Student: The target is a ligand-binding SRPBCC domain-containing protein from Armatimonas, possibly just one domain of it.

Its sequence is MSSPIRRQYQLFIERPPEAVFAFVTELSNHARVCPDDQKETATGIAEQVGALVLFRGGPWGDITATVSEREEPRVFAIQQVEGPFASWTHRYKCSTYPNGTLLNEQFEYTLKGLAIAKERLPSTTKLWDDWVRYRQGETKRILERIGRIKGPGA

The starting minibinder is SITKEEIEENTRRLREKMQKLQDILASGDDSEEAREEKEKLLVQMLDILMDMEDALEEGSDDGDDDNNEEILSVIMYYASFVIRVILNL

In silico complex, binder last:
Amino acid sequence: MSSPIRRQYQLFIERPPEAVFAFVTELSNHARVCPDDQKETATGIAEQVGALVLFRGGPWGDITATVSEREEPRVFAIQQVEGPFASWTHRYKCSTYPNGTLLNEQFEYTLKGLAIAKERLPSTTKLWDDWVRYRQGETKRILERIGRIKGPGA
Amino acid sequence: SITKEEIEENTRRLREKMQKLQDILASGDDSEEAREEKEKLLVQMLDILMDMEDALEEGSDDGDDDNNEEILSVIMYYASFVIRVILNL
Repeated sequence: MSSPIRRQYQLFIERPPEAVFAFVTELSNHARVCPDDQKETATGIAEQVGALVLFRGGPWGDITATVSEREEPRVFAIQQVEGPFASWTHRYKCSTYPNGTLLNEQFEYTLKGLAIAKERLPSTTKLWDDWVRYRQGETKRILERIGRIKGPGA
Repeated sequence: SITKEEIEENTRRLREKMQKLQDILASGDDSEEAREEKEKLLVQMLDILMDMEDALEEGSDDGDDDNNEEILSVIMYYASFVIRVILNL
């Protein structure tokens, strides 16, 4: 029985939290921000707690998740109901600033079987970091291309 | 569910990767290329073993008890090796 593992990724986006939240909770945007060689698709319903979201083609395999929290434009969270983890949650938090939004994504999970051994390999952390940071970077790029909020001194 | 042919192919792949990994470990090569290759081999072996583990869990009692015994035997042997290597990294 493994202890929970937590991974957290933040990125500042020069857009209002309503825009960031709408983008990250629109499931059709999920594949848009994935690397070209690994397009994870997300389908289902993200609008209400209890709805199901299906992820296919990601680095850890397919995940069926349920929406566990939704407080627009601040919080959206999902948790695995079926998939490769023993338990898995993914929580978005949009924090408001005068010149934009701090997007925080927290993953919390436990592992089963041989995934416990695989977690000890440095390539596992690299996979998590590369995967999430690429997607966050693409989210920022797309959202800021439309326009951005200018801070003091910009 | 996994077939006998798939078990044999997975076992062949595991044996091949184990041999390559053992060769690198015996060489004492600690270059970045060697470390990357060791980790690649470990990941590949773990992915094969985890697929075989999933086959056991999802297969249920489909009437292929000999296949299930063979799958478990392969997993026990190669997972023990992989875990020992990882613990010594």

Where do they meet?

Tutor: Along the target's largely helical stretch from K112 to S123, which faces binder helices 2 and 3. All structures and binding changes here are a model's predictions, not observations.

Student: Take the binder replacements I86L/L89M. I86 rests against target A117, R120 and L121, while L89 grazes L121.

Tutor: That design ranks worse. L86 loses R120, and M89 finds no steady contact. Isoleucine's branching may fit better, though either replacement could be responsible.

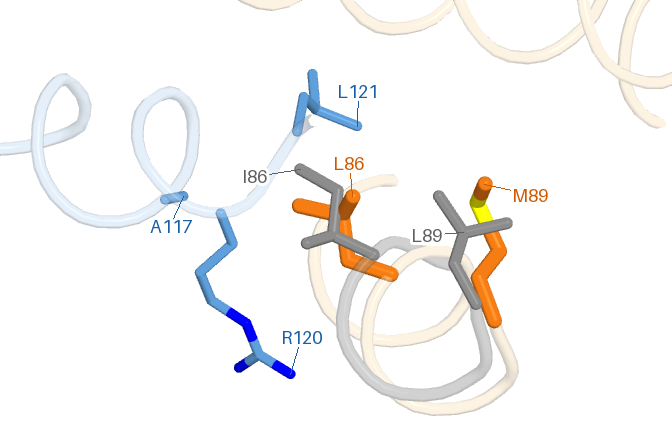
I86L/L89M by target A117, R120 and L121, with old side chains gray, new ones orange and target residues blue. Only one of the repeated predictions is pictured each time, with dashes for its possible hydrogen bonds; the description keeps to bonds found in a majority of the models.

Student: What about E53L/A79W/I86V/L87A? E53 brushes target G113 and L114, A79 meets L114, I86 covers A117, R120 and L121, and L87 meets R120.

Tutor: It is predicted to bind far more weakly, with no reliable placement. Tryptophan may crowd L114, while valine and alanine offer less contact.

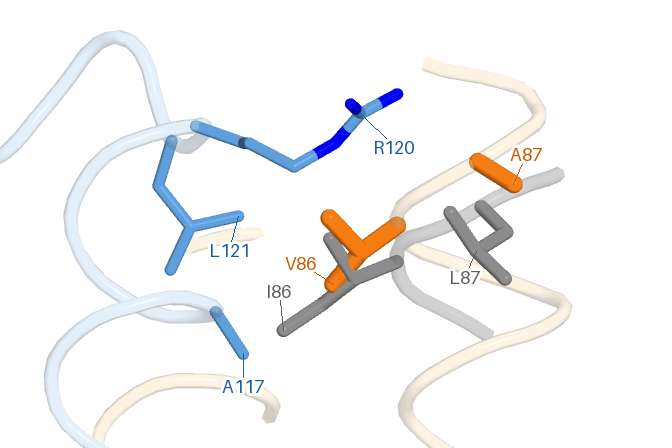
I86V/L87A near target A117, R120 and L121.

Student: And E39K/I83T/L89H? E39 lies against target L121 and P122 and hydrogen-bonds to S123. I83 skims L114 and A117, and L89 skims L121.

Tutor: This ranks far worse, and its position is uncertain. Lysine cannot accept hydrogen bonds as glutamate does, which may contribute.

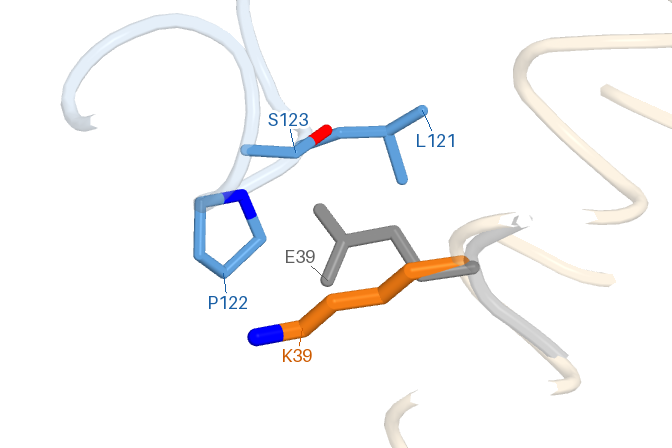
E39K, overlaid on the earlier pose, with target L121, P122 and S123.

Student: E39W/I86E? That alters the partner of target S123 and the isoleucine against A117, R120 and L121.

Tutor: It is computed to be very unfavorable, without a dependable pose. Plausibly, tryptophan sacrifices hydrogen bonds and glutamate puts charge against nonpolar surface.

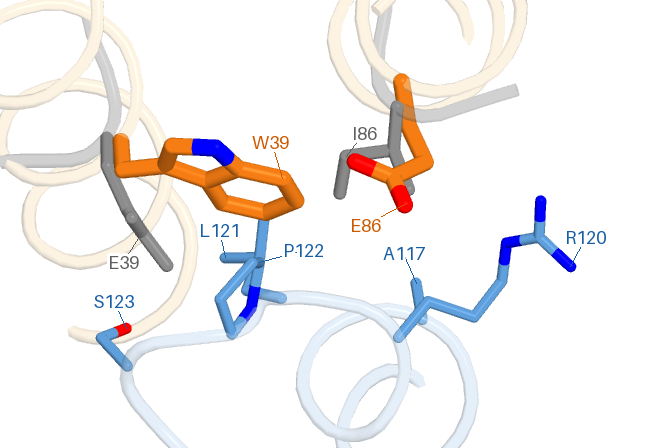
E39W/I86E, overlaid on the earlier pose, with target A117 and R120 through S123.

Student: How about E6R/E39D/L42A? E6 has no steady target contact, E39 bonds to S123, and L42 leans on L121.

Tutor: It ranks better and replaces the start as the working design. D39 gives up P122 but keeps L121 and the hydrogen bonds to S123, including its backbone. A42 still meets L121, R6 stays clear, and binder L46 gains L114. Shorter side chains may let the helix settle closer.

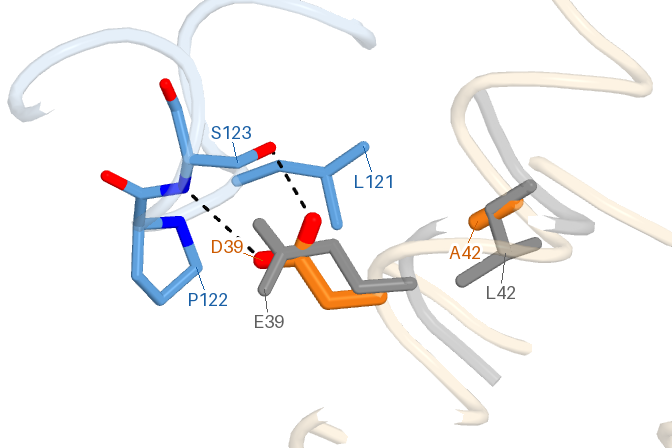
E39D/L42A beside target L121, P122 and S123.

Student: I2M/D23A? Neither original residue steadily touches the target.

Tutor: The ranking is essentially unchanged, so the working design stays. Both positions remain off the interface, although binder E53 loses contact with target L114.

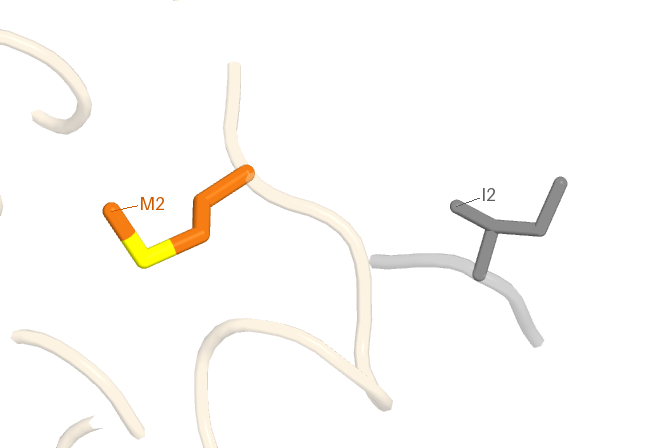
I2M, with the old binder overlaid on the new pose and no target residue close enough to draw.

Student: And E58H/L89M? E58 has no lasting target contact, and L89 only grazes L121.

Tutor: The pair is predicted to bind more tightly, and both are kept. H58 makes no steady contact here, but M89 now nestles against target L121. Flexible methionine may reach farther, though it missed alongside I86L, so context seems to matter.

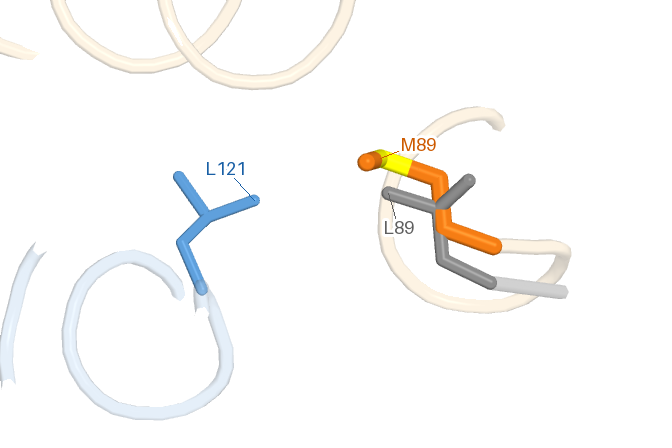
L89M next to target L121.

Student: What of A42R/I86F? Both original residues touch target L121, and I86 also meets A117 and R120.

Tutor: That ranks far worse, with no trustworthy arrangement. Both side chains grow, perhaps overcrowding L121.

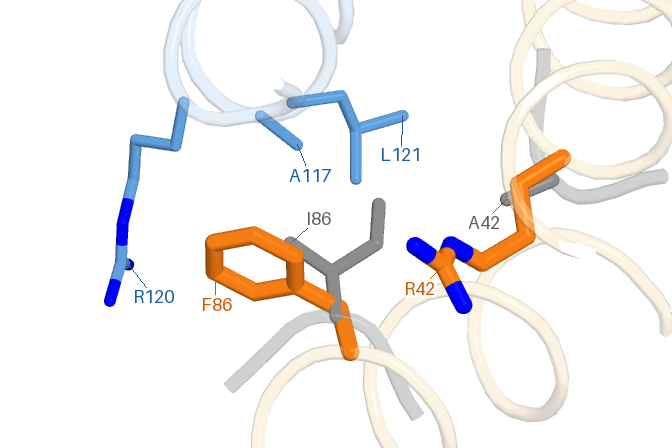
A42R/I86F with target A117, R120 and L121.

Student: L25V/L49G/D61P/L87D? L49 sits against target L114 and L87 against R120, while L25 and D61 have no steady contact.

Tutor: This is computed to be favorable and becomes the working design. D87 forms a salt bridge with R120, G49 only brushes L114, and V25 and P61 stay clear. Binder L46 gains A117, while E53 meets G113 and hydrogen-bonds to the L114 backbone. Charge pairing and extra room may both help, but neither is isolated.

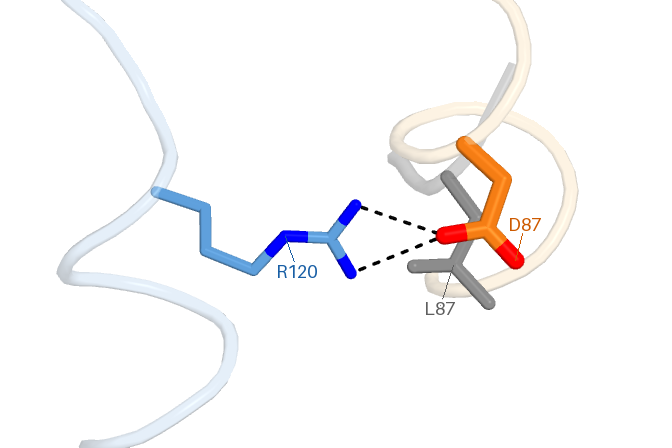
L87D beside target R120.

Student: Then E53D/I75Y/A79G? E53 holds target G113 and L114, including that backbone bond. I75 skims L114, and A79 rests on it.

Tutor: The design is predicted to bind much more weakly. Y75 meets L114, but D53 and G79 have no steady contact. Binder E57 also loses a salt bridge to K112, and I83 loses A117. Aspartate may be too short, or tyrosine may push the helices away.

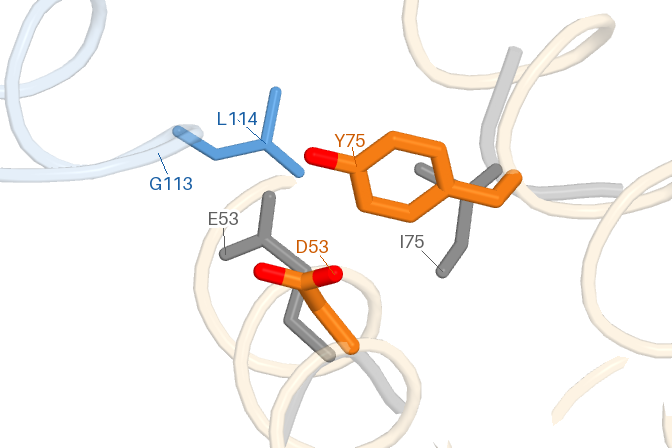
E53D/I75Y near target G113 and L114.

Student: V43T/L46V/E57W? V43 lightly touches target K118, L121 and S123. L46 lies against L114, A117 and K118, and E57 pairs with K112.

Tutor: It ranks far worse and cannot be placed reliably. Tryptophan cannot form that salt bridge, and valine may fill leucine's space poorly.

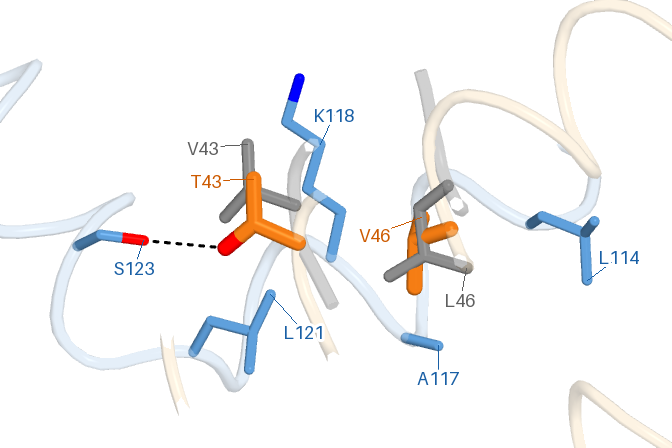
V43T/L46V with target L114, A117, K118, L121 and S123.

Student: What about I7F/N10D/D39V/A79G? I7 and N10 lack steady contacts, D39 meets target L121 and bonds to S123, and A79 touches L114.

Tutor: It is computed to be unfavorable. V39 only grazes L121 and S123, G79 only grazes L114, and F7 and D10 stay clear. Binder A42 and M89 lose L121, although H58 gains a hydrogen bond to target E82. Valine's inability to keep the S123 bonds is a likely cost.

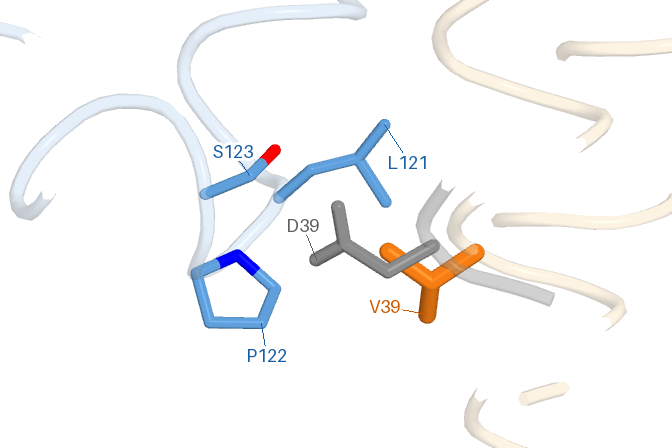
D39V by target L121, P122 and S123.

Student: And A26D/A79G? A26 has no steady target contact, while A79 sits against L114.

Tutor: This ranks better, and both replacements join the working design. D26 stays clear and G79 just skims L114, so the contacts don't explain the gain. It does suggest that the earlier setbacks involving A79G owed more to its companions.

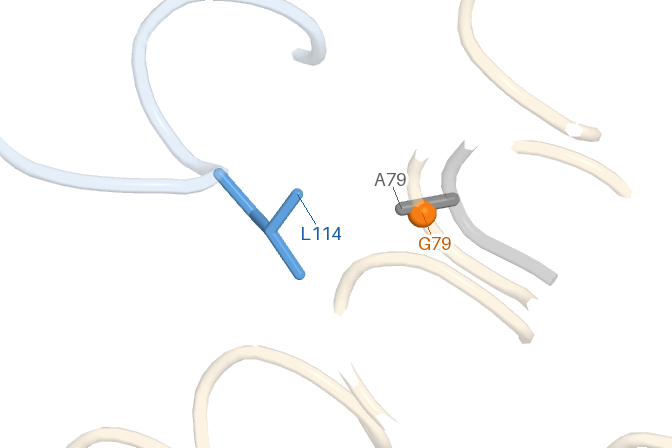
A79G beside target L114.

Student: L46Y/M89Y? L46 contacts target L114, A117 and K118, and M89 contacts L121.

Tutor: The result is computed to be strongly unfavorable, with the pose unresolved. Rigid rings may not fit where these aliphatic side chains do.

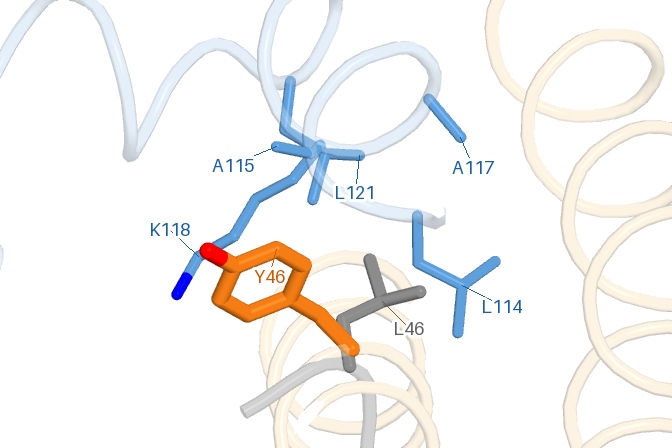
L46Y among target L114, A115, A117, K118 and L121.

Student: L46I/D47A/E57R/M89T? L46 and M89 have those same contacts, while D47 pairs with target K118 and E57 with K112.

Tutor: It is predicted to bind far more weakly, with no convincing placement. Removing one acid and reversing the other's charge probably hurts opposite lysines, so isoleucine cannot be judged separately.

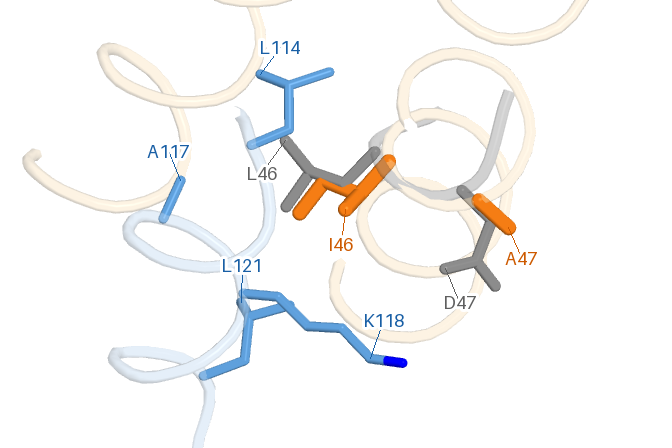
L46I/D47A with target L114, A117, K118 and L121.

Student: Which design is best overall?

Tutor: The one completed by A26D/A79G. It ranks far better than the start, and its interface is confidently predicted.

Its sequence is SITKERIEENTRRLREKMQKLQDIVDSGDDSEEAREEKDKLAVQMLDIGMDMEDALEHGSPDGDDDNNEEILSVIMYYGSFVIRVIDNM

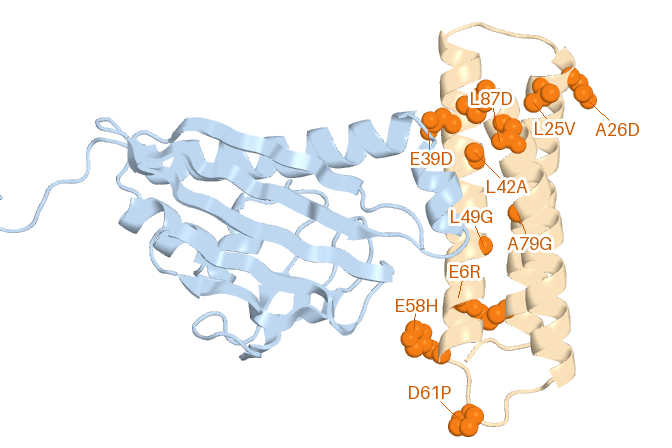
The whole final complex, with the target pale blue, the binder pale orange and side chains differing from the start as orange spheres.

Student: So what does this target want?

Tutor: The predictions favor a nonpolar core edged with acids. Binder L46, M50, I83, I86 and M89 cover target L114, A115, A117 and L121, with small residues at binder 42, 49 and 79. Binder D47, E57 and D87 pair with target K118, K112 and R120, respectively. Hydrogen bonds run from binder D39 to S123, E53 to the L114 backbone, and H58 to target E82.

Since replacements come in groups, individual preferences are inferences. The predictions argue against bulky residues at binder 42, 46 and 79, replacing I86, shortening E53, and losing the acids that face the target's lysines and S123.